A nanobody against a BrnT family toxin

The target is a BrnT family toxin from the Rhizobium/Agrobacterium group.

Target sequence: MRKHGVGFQTAIRIFENAVLSWVDERAAYGELRHHTIGQIEGVVFLAVIHTDRAGKIRLISARPANRRERKRYDEEIRKRVEP

Starting nanobody, numbered sequentially along the chain: QVQLQESGGGLVQAGGSLRLSCVASGRSISTLAMVWFRQAPGKERKFVAAIIGDYTAYAESVKGRFTISRDNAKNTVHLQMNSLKPEDTAVYYCHSNDLYPNKEYWGKGTQVTVSS

All structures and binding outcomes here were computed rather than measured.

Candidate 1. My read on Tyr55 to Glu in the binder's CDR2 was a predicted gain in affinity. Glutamate gave up tyrosine's hydrogen bond to the backbone of target Leu59 but still packed against target Phe8, Ile12 and Leu59. Binder Ile52, Asn97 and Asn102 all made new contacts, so the smaller side chain may have let the nanobody settle better. This became the running best.

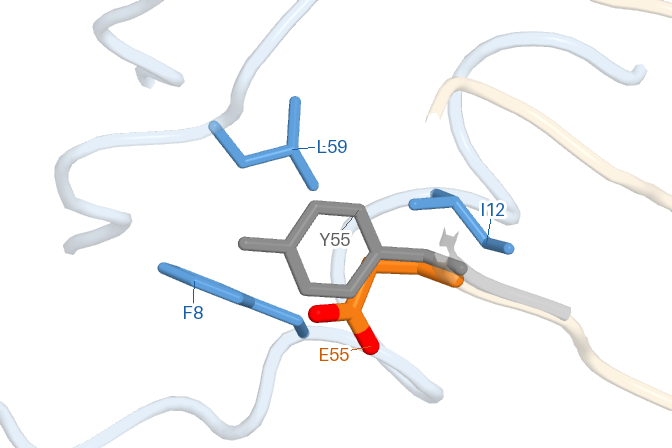
Tyr55 to Glu beside target Phe8, Ile12 and Leu59, with the old side chain gray, the new one orange and target residues blue. Throughout, dashed lines are the polar contacts of just the one model drawn; the discussion ignores those that don't recur across predictions.

Candidate 2. With Ile52 to Val in CDR2, interaction with the target was predicted to be favoured. Valine no longer reached target Leu59 but kept Ile12, Phe15 and Ile57. The contacts alone did not explain the gain, though a shorter branched side chain may have fitted this hydrophobic patch more comfortably. The edit was carried forward.

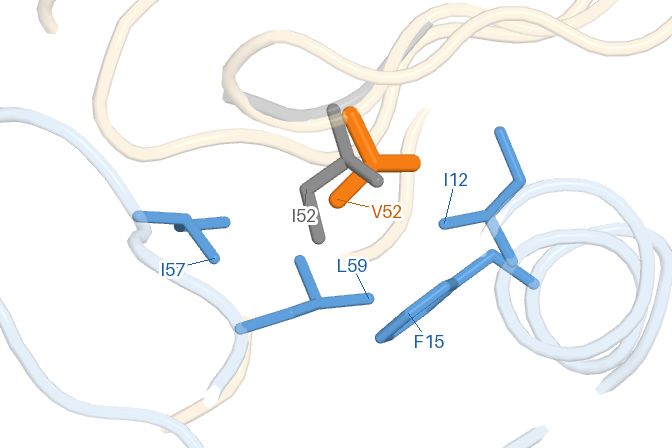
Ile52 to Val with target Ile12, Phe15, Ile57 and Leu59.

Candidate 3. For this binder, Leu99 to Pro in CDR3 was predicted to hinder binding. Leucine had rested on target Phe15, whereas proline touched His50 instead, and binder Asn102 lost target Val19. Uncovering the phenylalanine and constraining the loop were both plausible costs. Leucine stayed.

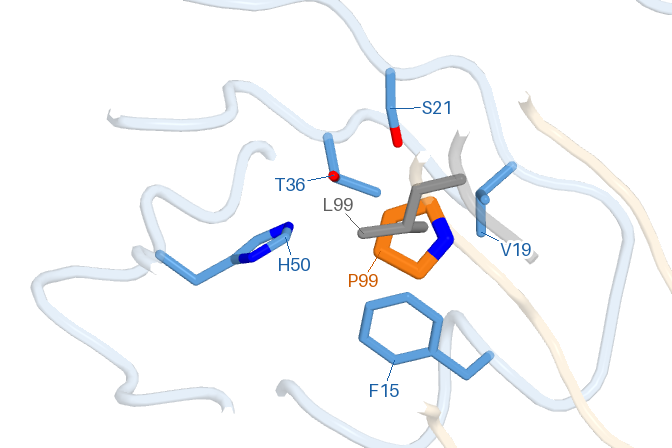
Leu99 to Pro with target Phe15, Val19, Ser21, Thr36 and His50.

Candidate 4. Tyr100 to Gln in CDR3 came out as a predicted loss in affinity. Tyrosine had packed against target Ser21, Val23 and His34, hydrogen-bonding to His34 and the Trp22 backbone. Glutamine kept only the His34 packing, and binder Asn102 also lost contacts, suggesting a looser hold by the loop as a whole in this background. The edit was dropped.

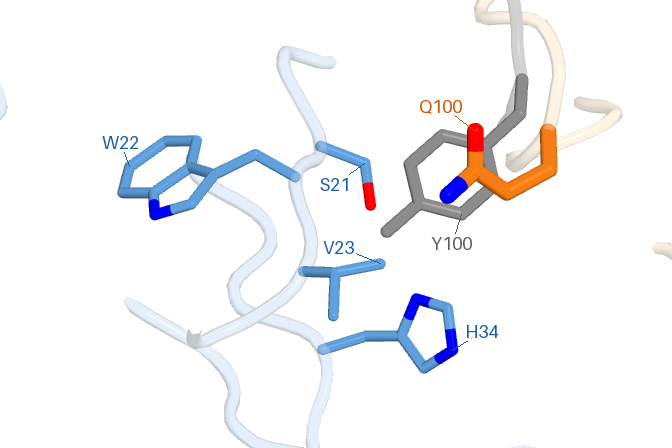
Tyr100 to Gln with target Ser21, Trp22, Val23 and His34.

Candidate 5. Under the combination of Thr31 to Leu, Ala57 to Trp and Glu104 to Met, one in each CDR, modelled binding was strongly disfavoured. Leucine added contact with target Asp52, tryptophan hydrogen-bonded to Glu16, and methionine stayed on Ala18. However, binder Phe47 and Glu55 lost contacts with the target helix, and Asn97 lost its bond to the target's Asn17 backbone. The added bulk may have unseated the binder, but no single edit could be blamed, and none was kept.

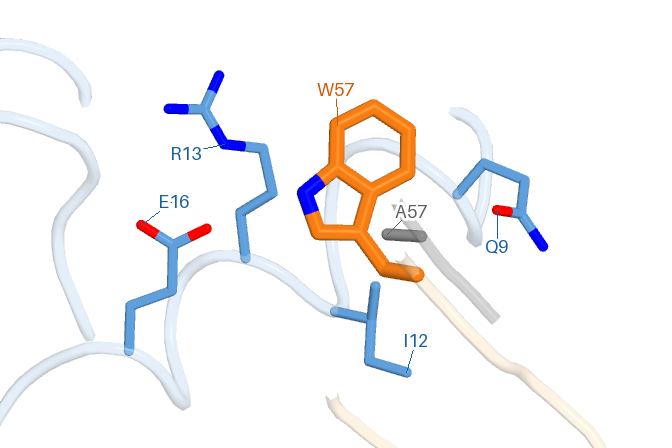
Ala57 to Trp with target Gln9, Ile12, Arg13 and Glu16.

Candidate 6. Glu104 to Leu in CDR3 was expected to hinder binding. The side chain's contact moved from target Ala18 to Asn17. Although binder His95 gained a hydrogen bond, Asn102 lost its contacts with target Leu20 and the Ser21 backbone. I suspected that the change disturbed how CDR3 lay along that strand. Glutamate was retained.

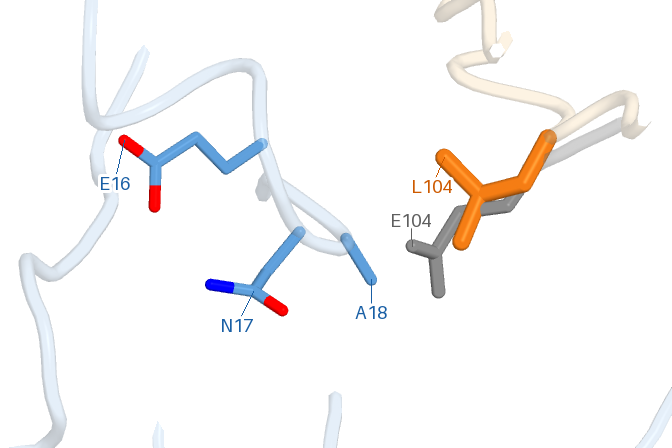
Glu104 to Leu with target Glu16, Asn17 and Ala18.

Candidate 7. I read Val52 to Ile, Glu55 to Tyr and Glu104 to Gln together as a large predicted loss in affinity. Isoleucine touched the same residues as valine, tyrosine regained its bond to the target's Leu59 backbone, and glutamine added target Asn17. Meanwhile, binder Ser30 and Thr31 lost contacts along the target loop from Gly55 to Ile57. Undoing two earlier gains probably contributed, while glutamine's share could not be separated. The running best stood.

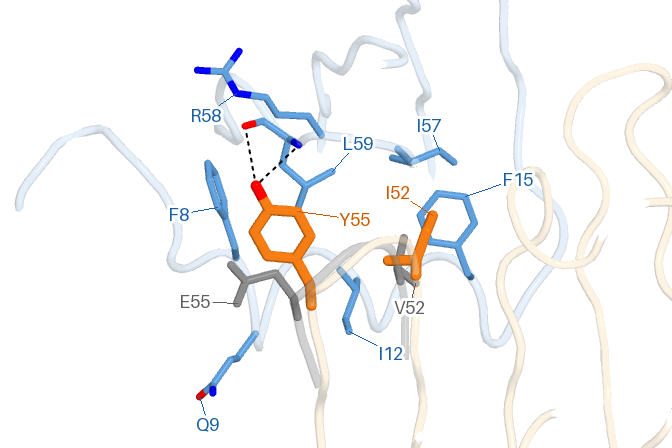
Glu55 to Tyr and Val52 to Ile with target Phe8, Ile12, Phe15, Ile57, Arg58 and Leu59.

Candidate 8. Under the Glu104 to Tyr variant, the computed interaction was strongly disfavoured. Tyrosine traded packing on target Ala18 for a hydrogen bond to the Val19 backbone, while binder Asn97 lost its bonds to the backbone of target Phe15 and Asn17. As with leucine, replacing the glutamate seemed to unsettle other CDR3 contacts. The edit was discarded.

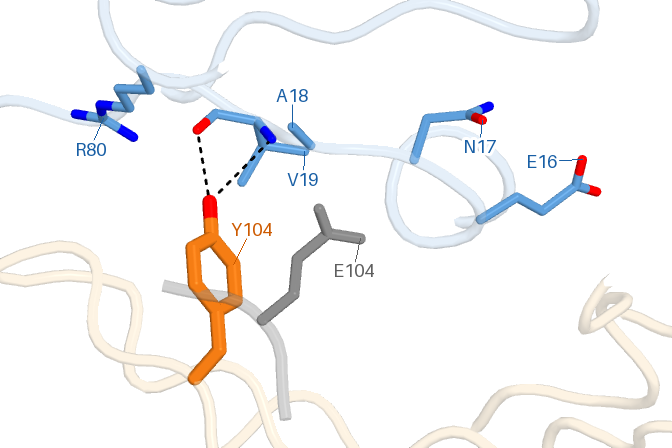
Glu104 to Tyr with target Glu16, Asn17, Ala18, Val19 and Arg80.

Candidate 9. Ser28 to Ile and Ala33 to Ser in CDR1, with Pro101 to Glu in CDR3, were predicted to help binding. Isoleucine only grazed target Gly55, serine packed on Phe15 as alanine had, and position 101 still made no steady contact. Binder Tyr100 gained a hydrogen bond to target Asp52, and the Asn102 backbone gained one to target Arg80, although Asn102 lost its Val19 packing and one bond to Ser21. The benefit may have been indirect and could not be assigned to one edit. All three entered the running best.

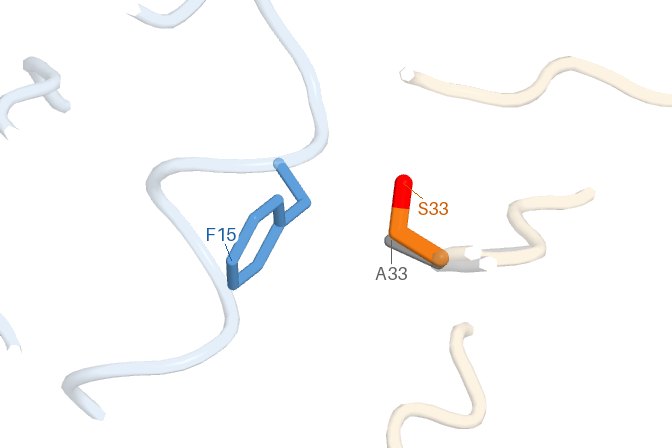
Ala33 to Ser with target Phe15.

Candidate 10. My read on Tyr100 to Thr was no real difference in predicted affinity. Tyrosine by then packed on target His34 and Asp52 and hydrogen-bonded to the latter, whereas threonine made no lasting contact. Those interactions apparently added little in this background. The running best kept tyrosine.

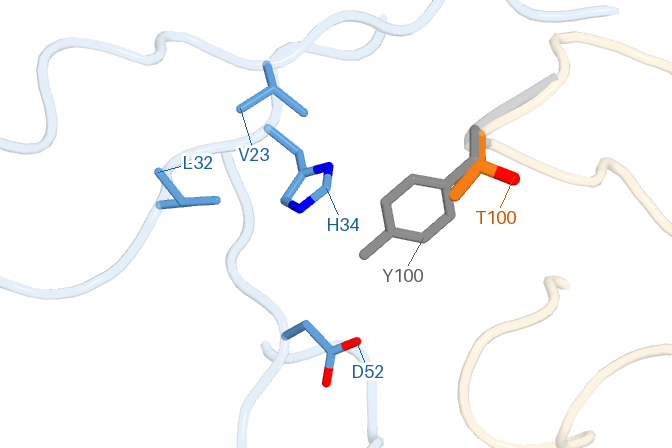
Tyr100 to Thr with target Val23, Leu32, His34 and Asp52.

Candidate 11. With Asn102 to His in CDR3, interaction was predicted to be disfavoured. Histidine preserved the hydrogen bonds to target Arg80 and the Ser21 backbone but lost the packing on Leu20 and Ser21. A compact amide probably lay closer to this strand than a ring could. Asparagine stayed.

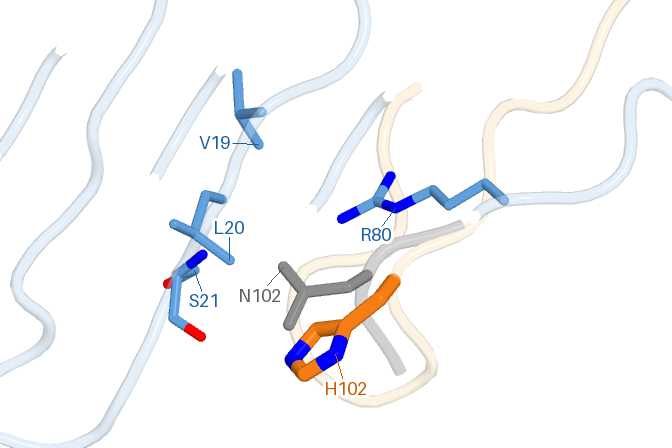
Asn102 to His with target Val19, Leu20, Ser21 and Arg80.

Candidate 12. For this binder, Ser33 to Asn, Glu55 to Phe and Asn102 to Tyr were expected to hinder binding severely. The first two kept their packing partners. Tyrosine packed on target Ser21 and Arg80 but lost asparagine's hydrogen bonds to both, and binder Glu104 left target Ala18. This was consistent with a ring fitting poorly at 102, though the edits were not separated. None was carried forward.

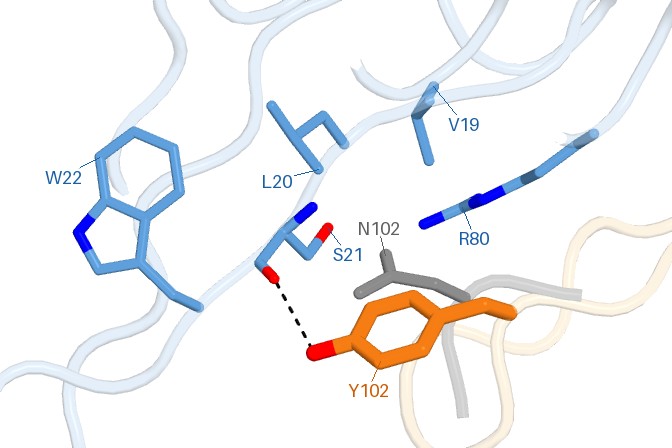
Asn102 to Tyr with target Val19, Leu20, Ser21, Trp22 and Arg80.

Candidate 13. Asn97 to Met in CDR3 gave a large predicted loss in affinity. Asparagine had hydrogen-bonded to the backbone of target Phe15, Asn17 and Val19, where the helix runs into a loop. Methionine, which lacks the amide, merely packed on Val19, and binder Glu104 lost target Ala18. I took the asparagine to be a polar anchor for CDR3, and it remained.

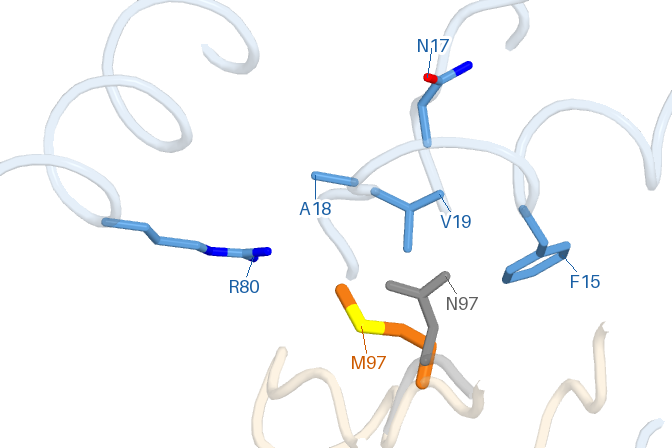
Asn97 to Met with target Phe15, Asn17, Ala18, Val19 and Arg80.

Candidate 14. Under the Gly53 to Leu variant in CDR2, modelled binding was strongly disfavoured. Glycine had just brushed target Lys56 and Ile57, while leucine packed on Ile57 and Arg58. Binder Ser30 lost its backbone hydrogen bond with target Ile57, and Thr31 and Val52 lost packing nearby. The new side chain probably wedged the surfaces apart, and glycine was kept.

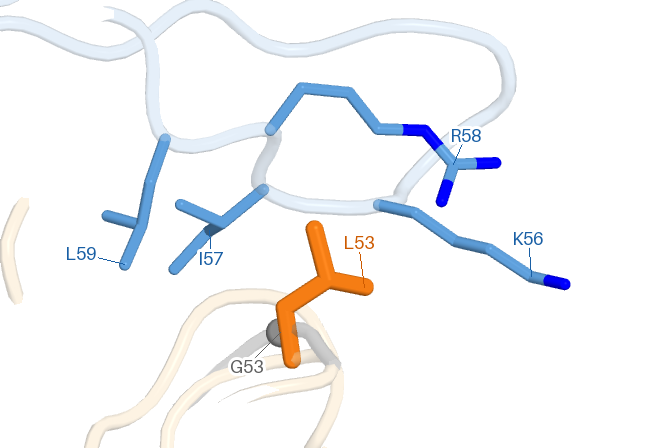
Gly53 to Leu with target Lys56, Ile57, Arg58 and Leu59.

Candidate 15. Ser30 to Thr in CDR1 was predicted to be binding-neutral. Threonine preserved the hydrogen bonds to the backbone of target Gly55 and Ile57 and the packing on Lys56, as one might expect with the hydroxyl retained. Binder Glu55 lost target Leu59 at no evident cost. The running best was unchanged.

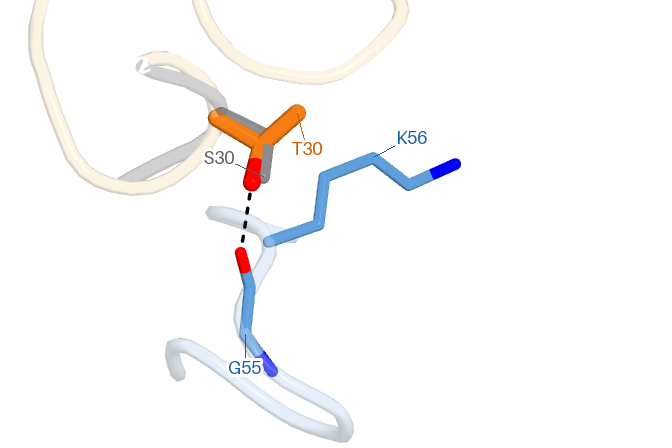
Ser30 to Thr with target Gly55 and Lys56.

Candidate 16. I read Tyr100 to Asn as making no real difference to predicted affinity. Asparagine lost target Asp52 and scarcely reached His34. Like threonine, it suggested that the ring was dispensable here, even though glutamine had fared worse in an earlier background. It was not adopted.

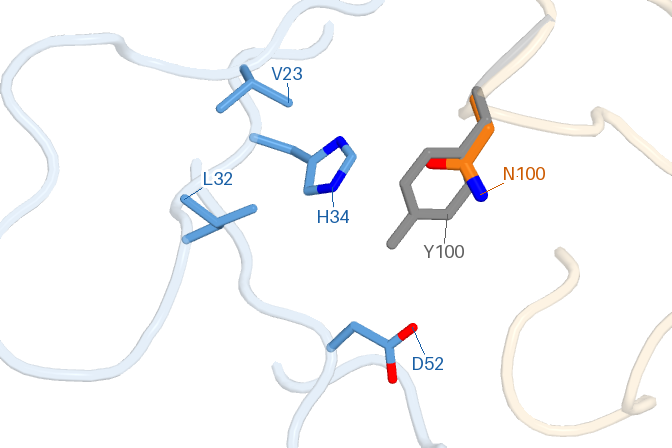
Tyr100 to Asn with target Val23, Leu32, His34 and Asp52.

Candidate 17. With Ala57 to Trp alone in CDR2, the computed interaction was disfavoured. Tryptophan kept alanine's packing on target Ile12 and added Arg13. No lost contact explained the result, though the bulky ring may have crowded the helix. Alanine stayed.

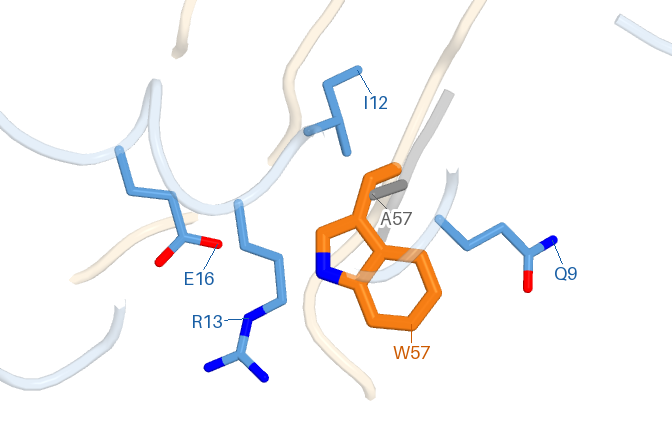
Ala57 to Trp with target Gln9, Ile12, Arg13 and Glu16.

The best design overall was candidate 9, carrying Ser28 to Ile, Ala33 to Ser, Ile52 to Val, Tyr55 to Glu and Pro101 to Glu. It was predicted to bind far better than the starting nanobody, with a confidently modelled interface.

Final sequence: QVQLQESGGGLVQAGGSLRLSCVASGRIISTLSMVWFRQAPGKERKFVAAIVGDETAYAESVKGRFTISRDNAKNTVHLQMNSLKPEDTAVYYCHSNDLYENKEYWGKGTQVTVSS

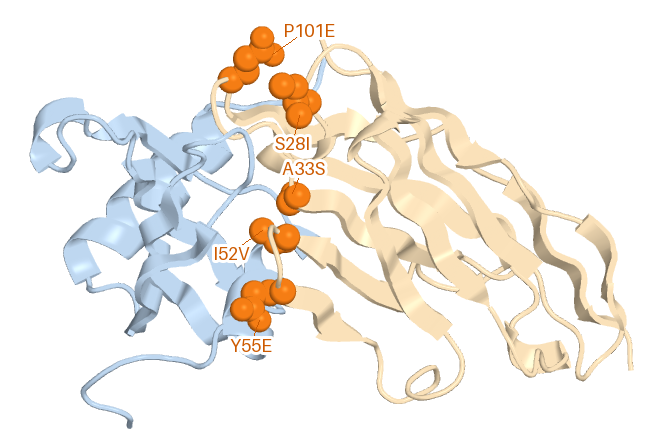
The final complex, with the target pale blue, the binder pale orange and side chains that differ from the start as orange spheres.

The predictions favoured modest side chains against the target's hydrophobic patch of Phe8, Ile12, Phe15, Ile57 and Leu59: valine at binder position 52, glutamate at 55 and alanine at 57, with leucine at 99 covering Phe15. Framework Phe37 and Phe47 also packed on the helix, and binder Asp54 formed a salt bridge with target Lys56, though these were never varied.

The target's exposed backbone called for compact polar partners, namely asparagine at binder positions 97 and 102 and serine or threonine at 30. The predictions also preferred glycine at 53 and glutamate at 104, while 100 tolerated smaller polar residues in the final background. They argued against bulk at 53 and 57, rings at 102, proline at 99 and hydrophobic replacements at 97 or 104, even when these brought new contacts.